# A nanobody interface with a Pseudomonas DUF7683 domain-containing protein

The starting design is a nanobody (VHH) modelled against a DUF7683 domain-containing protein from Pseudomonas. All structures and outcomes here are computed predictions, plausible but untested by experiment.

Target sequence: MKHKIMGVVDGDDFATYETTLGIDGEALAKIMNWSQKEDHLYDYELSAAQIEALEKACSIELPRNLLLFLTSSN

Starting nanobody: EVQLVESGGGLVQPGGSLRLSCAASGFTFRIRMMSWVRQAPGKGLEWIGRIRISGDTIYNPSLQSLVTISRDNSKNTLYLQMNSLRAEDTATYYCAREIYKGGGGFDYWGQGTTVTVSS

Predicted complex (target, then binder):
Amino acid sequence: MKHKIMGVVDGDDFATYETTLGIDGEALAKIMNWSQKEDHLYDYELSAAQIEALEKACSIELPRNLLLFLTSSN
Amino acid sequence: EVQLVESGGGLVQPGGSLRLSCAASGFTFRIRMMSWVRQAPGKGLEWIGRIRISGDTIYNPSLQSLVTISRDNSKNTLYLQMNSLRAEDTATYYCAREIYKGGGGFDYWGQGTTVTVSS
């Protein structure tokens, strides 16, 4: 399973950012506060706290000027 | 205001195919998960499948061989392709916008389009 962050300018409908997370499923589930296996079958808008946690866990910098969404694919 | 308008329903013969459309407006379509749900006469709601922001799809296992969900973000339109239709596929078909927090919740629904499979 692959996990991506997609970023969109607030008020626009163009995706201007995309990155694939290098994170294992357990670490991601902890950050997202997932309690069931089915939780990974949804997409999520990320909170500021979640963005910060992902930056630390993945050692990456995420843009704060965009709306960021977590999406997954097989 | 958020609107979802389904179309493309009608009468189709068993073994036939049909493509349903859902025109979306009033929100940024491309950043939303969308689902198709159906309700056969006198029955409860049956989830058909979901298309994610990534374009990846998840189907109800009992229906996955019959259906394909797609989206065209340039037209703000969600599609449901149905093949090899059977009488038990007779239902009202709804598109629905999913909430971001998981758990299978929907915050907006279309009015539905009716599909009748009959010879």
């Amino acid at each position: 399973m692959k996990h991506k962050i997609m970023g969109v300018v607030d008020g626009d409908d163009f995706a201007t950012y995309e990155t694939t997370l290098g994170i294992d499923g357990e670490a991601l589930a902890k950050i997202m506060n997932w309690s069931q296996k089915e939780d990974h079958l949804y997409d999520y808008e990320l909170s500021a706290a979640q963005i910060e946690a992902l930056e630390k866990a993945c050692s990456i910098e995420l843009p704060r000027n965009l709306l960021l969404f977590l999406t997954s694919s097989n | 205001e958020v609107q979802l308008v389904e179309s493309g329903g009608g009468l189709v013969q068993p073994g036939g195919s049909l493509r349903l459309s859902c025109a979306a407006s009033g929100f940024t379509f491309r950043i939303r998960m969308m689902s198709w749900v159906r309700q056969a006469p006198g029955k409860g709601l049956e989830w058909i499948g979901r298309i994610r922001i990534s374009g990846d799809t998840i189907y109800n296992p009992s229906l996955q061989s019959l259906v394909t969900i797609s989206r065209d973000n340039s037209k703000n339109t969600l599609y449901l392709q149905m093949n090899s239709l059977r009488a038990e596929d007779t239902a009202t078909y709804y598109c629905a916008r999913e909430i971001y927090k998981g758990g299978g919740g929907f915050d907006y629904w279309g009015q539905g389009t009716t599909v009748t499979v009959s010879s």

Numbering is sequential along each chain, and residues belong to the nanobody unless marked as the target's. In CDR1, T28 and R30 lie against target loop residue D13, I31 rests on target strand residues V8 and F69, and M33 meets target Y42 and D43. CDR2 spans target L41 to D43 and the target strand T71 to S73. In CDR3, Y100 lies against target Y44, E45 and F69.

## CDR2 and its neighbours

Step 1 combines T28H in CDR1 with R52N in CDR2, and predicted binding is weaker. In the incumbent, the best design so far, T28 touches target D13 and R52 hydrogen-bonds to the backbone of target H40 and S72. The variant cannot be placed reliably, so its contacts are unknown, and both changes are dropped.

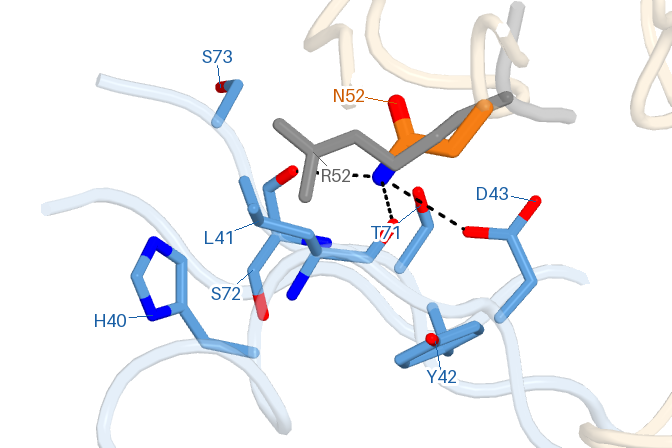
R52N near target H40, L41, D43 and S72, with the old side chain gray, the new one orange and target residues blue. These views use one predicted model apiece and draw its polar contacts as dashes; the text follows the consensus of the predictions, so the two can differ.

Step 2 pairs R52L with G103P in CDR3. The modelled interface improves, and both are kept. Leucine gives up arginine's hydrogen bonds but lies against target L41, Y42 and D43, suggesting that nonpolar packing suits this spot. P103, like the glycine, only grazes target Y42, though proline may stiffen the loop. Neither change can be credited alone.

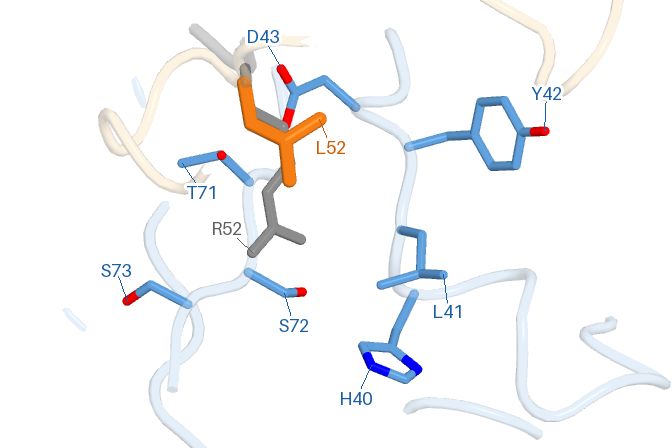
R52L beside target L41, Y42, D43 and S72.

With R50Y and I53L in step 3, computed binding goes down sharply, and the incumbent stays. Its R50 rests on target Y42, while I53 contacts target D43 and T71 and makes a backbone hydrogen bond to that aspartate. The variant has no dependable placement to show which change is responsible.

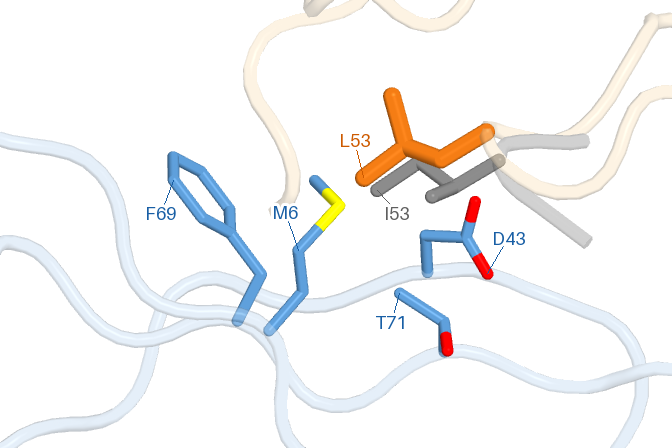
I53L among target M6, D43, F69 and T71.

Step 4 introduces D56M in CDR2, and predicted binding is stronger. Aspartate touches target S73 and hydrogen-bonds to the backbone of target N74; methionine trades that bond for contact along target S72 and S73. R50 also gains a hydrogen bond to the backbone of target L41, and S54 settles against target T71. A flexible, uncharged side chain may seat CDR2 better along this strand. M56 is carried forward.

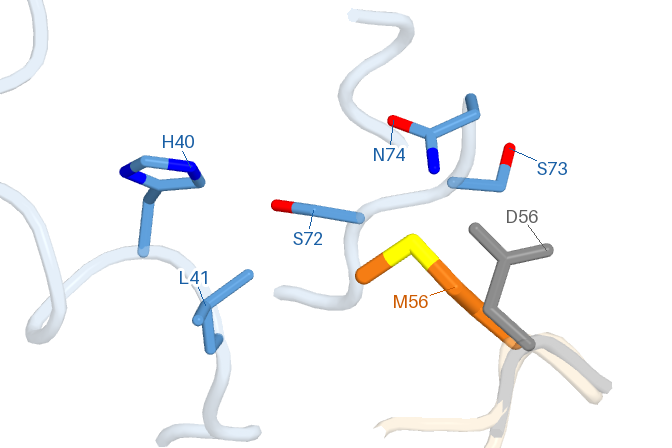
D56M beside target S72, S73 and N74.

Step 5 tries M33G with the reversal M56D, and the modelled interface deteriorates. Aspartate recovers its bond to target N74 but leaves target S72. Glycine removes the side chain that covers target Y42 and D43, and I53 loses touch with target M6. Undoing step 4 could account for the decline, so the cost of M33G is uncertain. Both methionines stay.

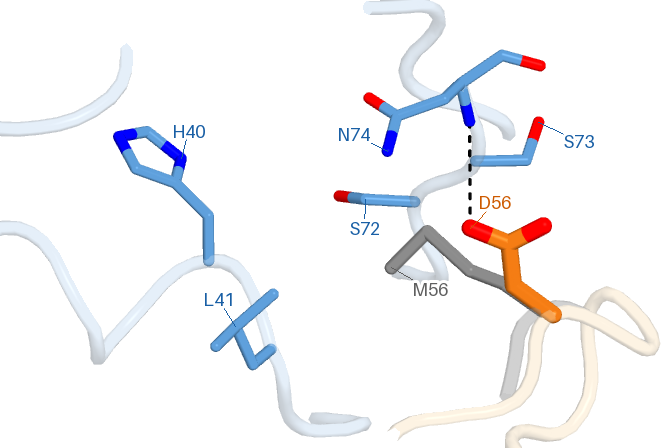
M56D beside target S72, S73 and N74.

Step 6, L52V with Y100H, makes predicted binding much weaker and is discarded. The shorter valine keeps target D43 but no longer reaches target L41 or Y42, while histidine keeps target F69 and loses target E45. New contacts elsewhere, including a backbone hydrogen bond between G102 and target D43, apparently do not compensate.

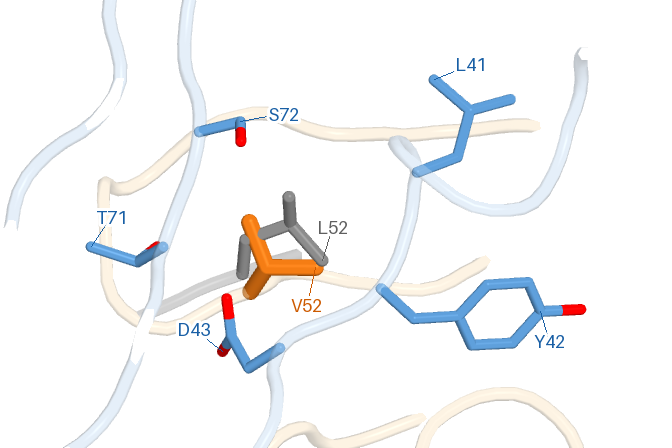
L52V facing target L41, Y42 and D43.

After I58L in step 7, computed binding goes down, so I58 remains. Either isomer touches target L41, but R50 loses its hydrogen bond to that residue's backbone. The altered branching may disturb how this part of CDR2 sits.

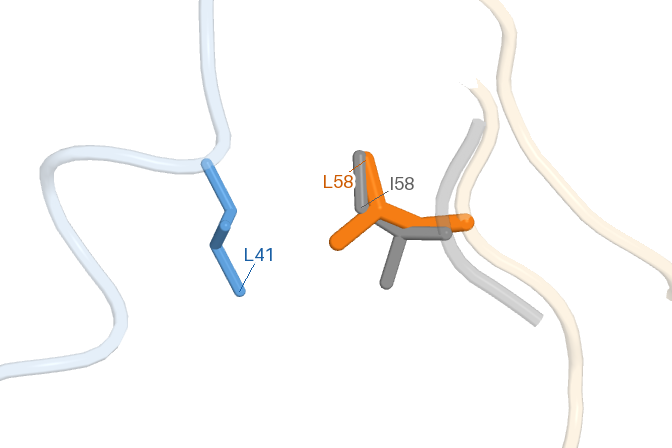
I58L next to target L41.

## The CDR1 patch and the central contacts

Step 8 makes the CDR1 change I31F, and the modelled interface improves. Phenylalanine retains isoleucine's contacts with target V8 and F69 and extends to target D13, F14 and A15. The larger ring appears to bridge the hydrophobic strand surface and the adjoining loop. F31 joins the incumbent.

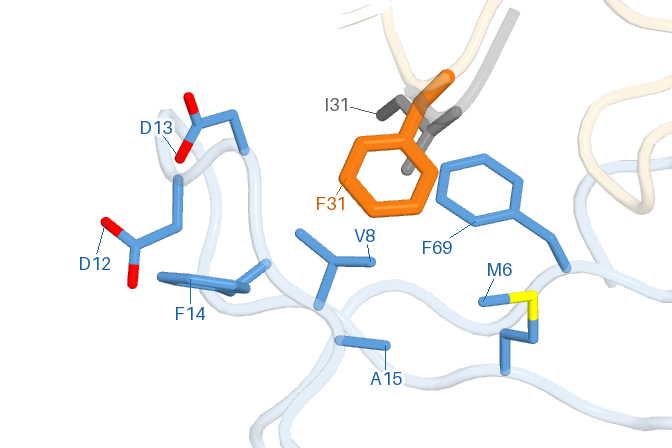
I31F among target V8, D13, F14, A15 and F69.

Step 9 combines R50L and Y100W; predicted binding is far weaker, and neither is kept. Leucine cannot reproduce the side-chain hydrogen bonds from R50 to target Y42 and the target L41 backbone. Tryptophan adds bulk where Y100 meets target E45 and F69. Either could matter, but the variant's position is too uncertain to tell.

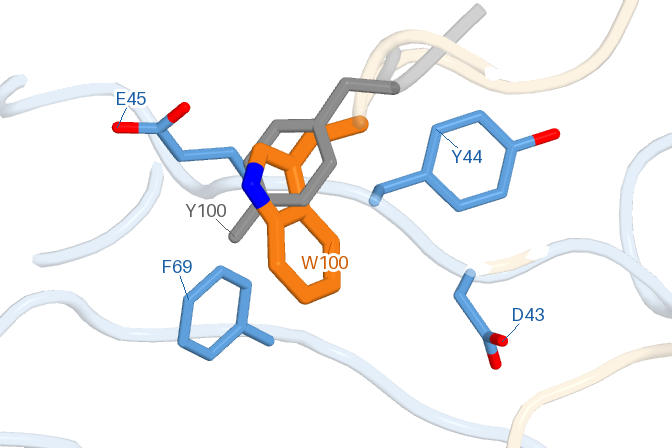
Y100W near target Y44, E45 and F69.

In step 10, L52I sends computed binding down, and leucine stays. Like valine, isoleucine holds target D43 but loses target L41 and Y42. M56 now reaches target L41, while S54 loses a hydrogen bond to target T71. Since size and hydrophobicity hardly change, branching close to the backbone is the likely problem.

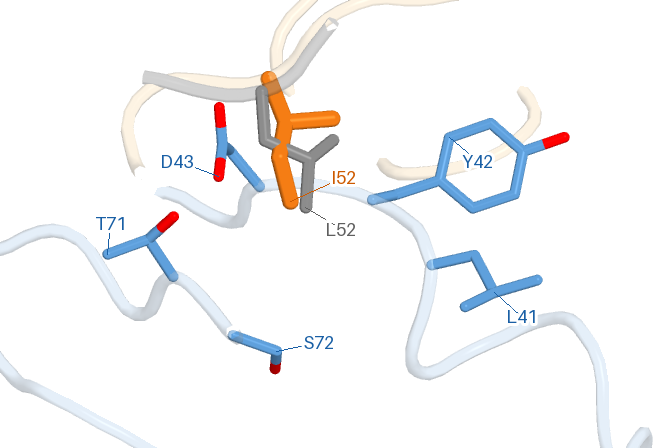
L52I facing target L41, Y42 and D43.

Step 11 pairs R50H with S54A in CDR2, and the modelled interface deteriorates markedly. Histidine still bonds to the target L41 backbone but no longer to target Y42. Alanine keeps the backbone bond to target T71 but lacks the hydroxyl that bonds to target T71 and S72. Thinning this polar network plausibly explains the result, though the two effects cannot be separated. Both changes are dropped.

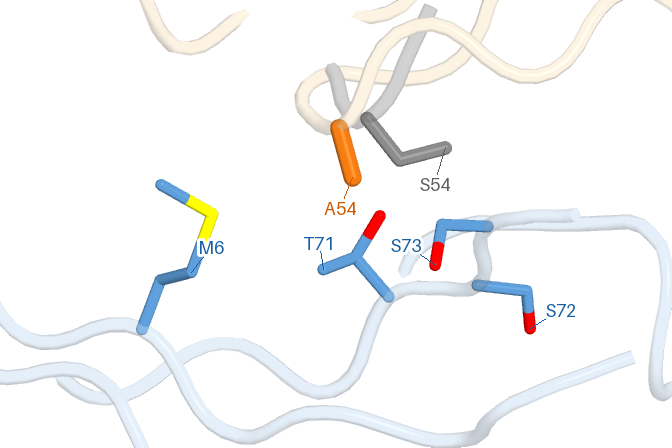
S54A beside target T71, S72 and S73.

F31L and P103G, in step 12, leave predicted binding much weaker and are set aside. Leucine covers target V8 and F69 but misses the target loop from D13 to A15, although R30 gains a bond to that loop's backbone. P103 by now rests on target Y42 and Y44, whereas glycine only brushes target Y42. Lost packing at either site may contribute.

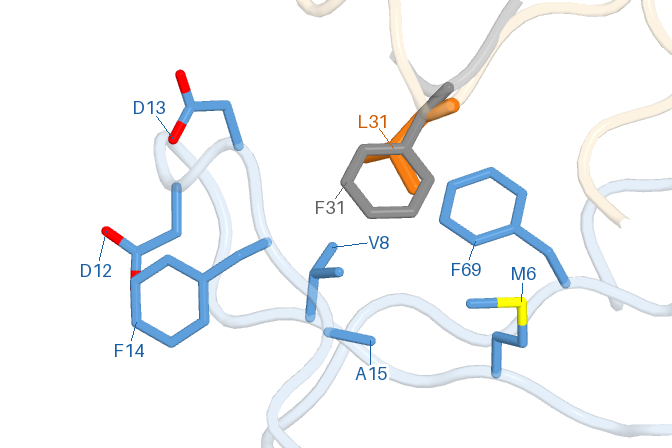
F31L among target V8, D13, F14, A15 and F69.

Step 13 tests I58Y, and computed binding goes down steeply. Tyrosine maintains contact with target L41 and adds a hydrogen bond to target S72, and M56 reaches target N74. However, S54 loses its backbone bond to target T71, suggesting that the ring displaces CDR2 from its seat on the strand. I58 is retained.

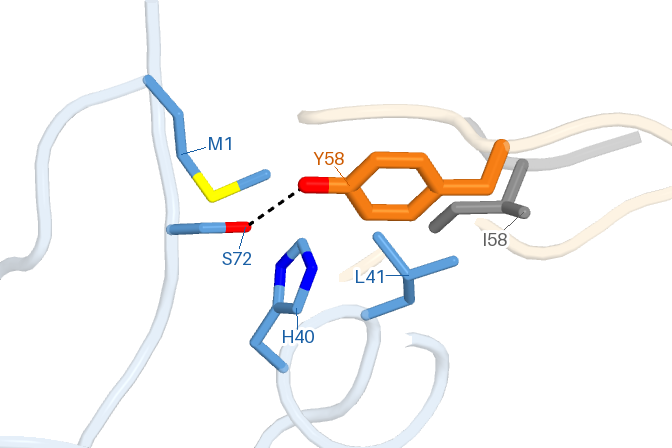
I58Y near target M1, H40, L41 and S72.

Step 14 brings R30W and F31N into CDR1, and the modelled interface deteriorates greatly. Where arginine touches only target D13, tryptophan bonds to that residue's backbone and also covers target F14 and A15. Asparagine, however, scarcely reaches target V8 and F69, and S54 loses a bond to target T71. Extra loop contact seems unable to replace a ring on the hydrophobic patch. The incumbent stands.

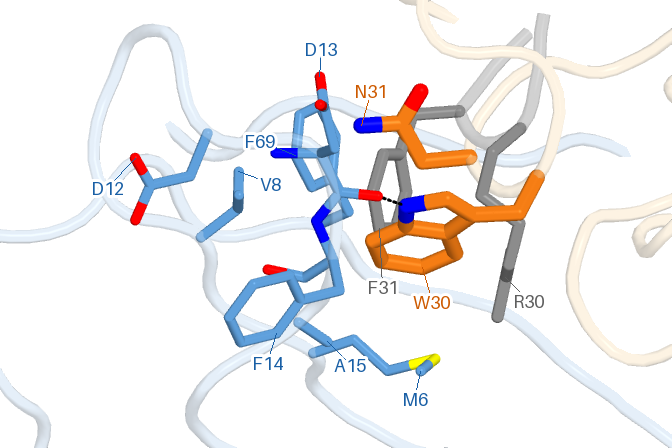
F31N and R30W near target V8, D13, F14, A15 and F69.

With L52T in step 15, predicted binding is far weaker, and the change is rejected. No reliable bound arrangement emerges. Threonine is short, polar and branched near the backbone, so it is probably a poor substitute for leucine against target L41, Y42 and D43.

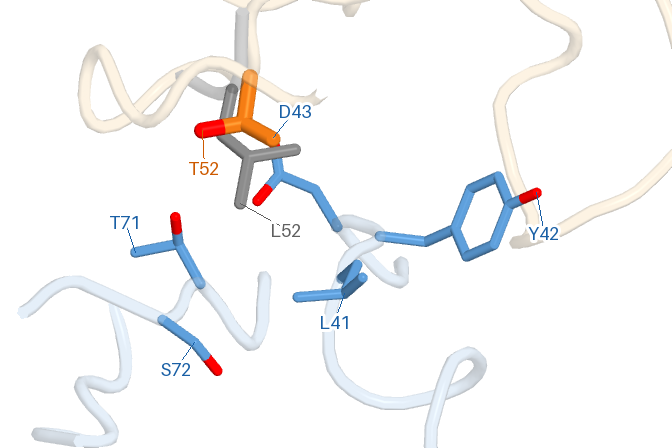
L52T near target L41, Y42 and D43.

## CDR3 and the hydrophobic contacts

Step 16 changes CDR3 through Y100K and G102Y, and computed binding goes down. Lysine forms a salt bridge with target E45 but gives up tyrosine's packing there and on target F69. G102 makes a backbone-to-backbone hydrogen bond with target D43, whereas Y102 finds no lasting contact. That bond may need a conformation that glycine adopts more easily. Neither change is kept.

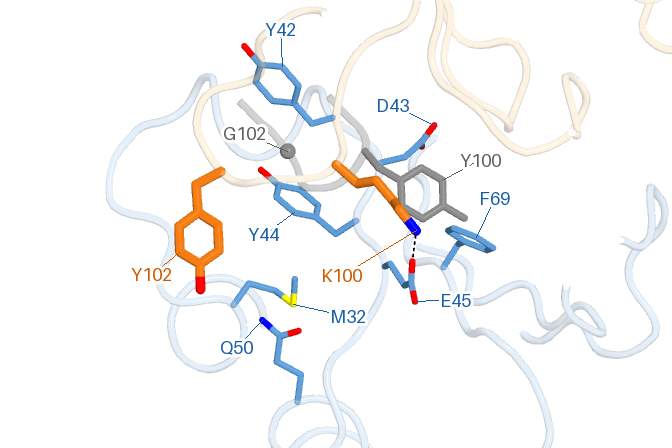
Y100K and G102Y near target D43, Y44, E45 and F69.

Step 17 introduces Y100G, and predicted binding is stronger. The ring's contacts with target E45 and F69 disappear, and the backbone at position 100 hydrogen-bonds to the backbone of target E45. Removing the side chain probably lets CDR3 lie closer to this target loop, forming a bond seen with neither histidine nor lysine. G100 enters the incumbent.

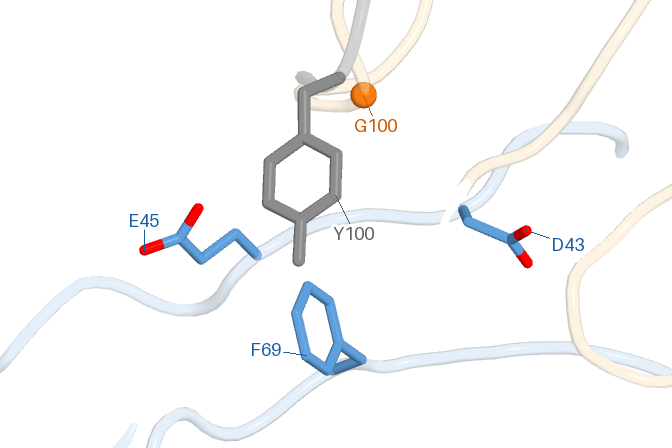
Y100G beside target D43, E45 and F69.

In step 18, L52F makes the modelled interface deteriorate severely, and leucine is retained. The variant cannot be positioned with confidence, so its contacts offer no explanation. A rigid ring may be too large for the space leucine occupies against target L41, Y42 and D43.

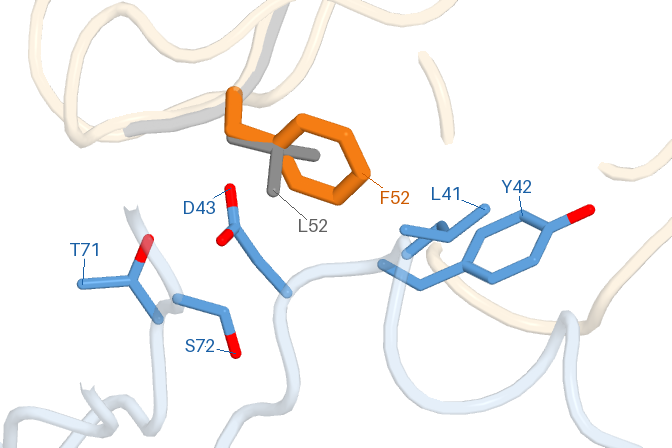
L52F, laid onto the earlier design's pose, near target L41, Y42 and D43.

Step 19 applies F31N alone, and computed binding goes down sharply. Asparagine touches target F69 but loses target V8 and the loop from D13 to A15. This change is thus costly without R30W, consistent with a patch that favors a large nonpolar group. F31 stays.

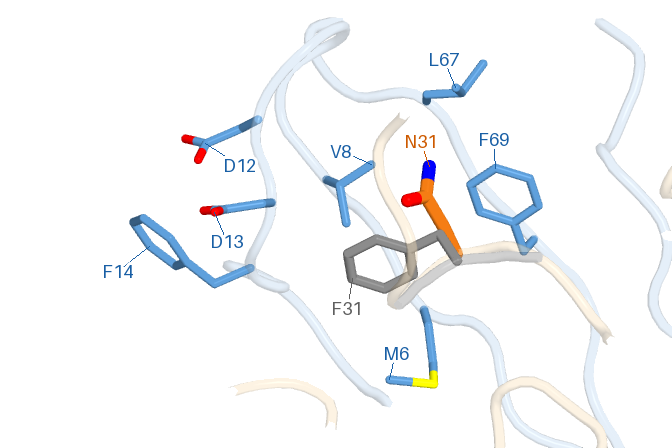
F31N among target V8, D13, F14 and F69.

## The assembled interface

The best design is the incumbent from step 17, which carries I31F, R52L, D56M, Y100G and G103P. Its predicted binding is far stronger than that of the start, and its interface is modelled with confidence.

Final nanobody: EVQLVESGGGLVQPGGSLRLSCAASGFTFRFRMMSWVRQAPGKGLEWIGRILISGMTIYNPSLQSLVTISRDNSKNTLYLQMNSLRAEDTATYYCAREIGKGPGGFDYWGQGTTVTVSS

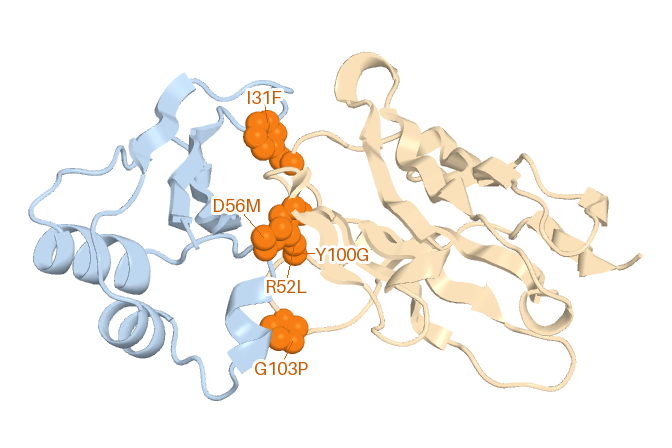
The whole final complex, with the target pale blue, the binder pale orange and side chains that differ from the start as orange spheres.

The predictions favor closely fitted hydrophobic groups: an aromatic ring at 31 spanning target V8, F69 and the D13 loop, leucine at 52 against target L41 to D43, methionine at 56 along target S72 and S73, and isoleucine at 58 on target L41. In CDR3 they favor glycine at 100, which pairs its backbone with that of target E45.

Support for other positions comes only from paired changes. It points to keeping the hydrogen-bonding side chains of R50 and S54, the packing of M33, I53 and P103 around target Y42 to Y44, and G102 for its backbone bond to target D43.

The predictions disfavor a small polar residue at 31, beta-branched or aromatic residues at 52, aspartate at 56, and leucine or tyrosine at 58. They also caution against adding a hydrogen bond or salt bridge at the expense of existing packing or backbone bonds.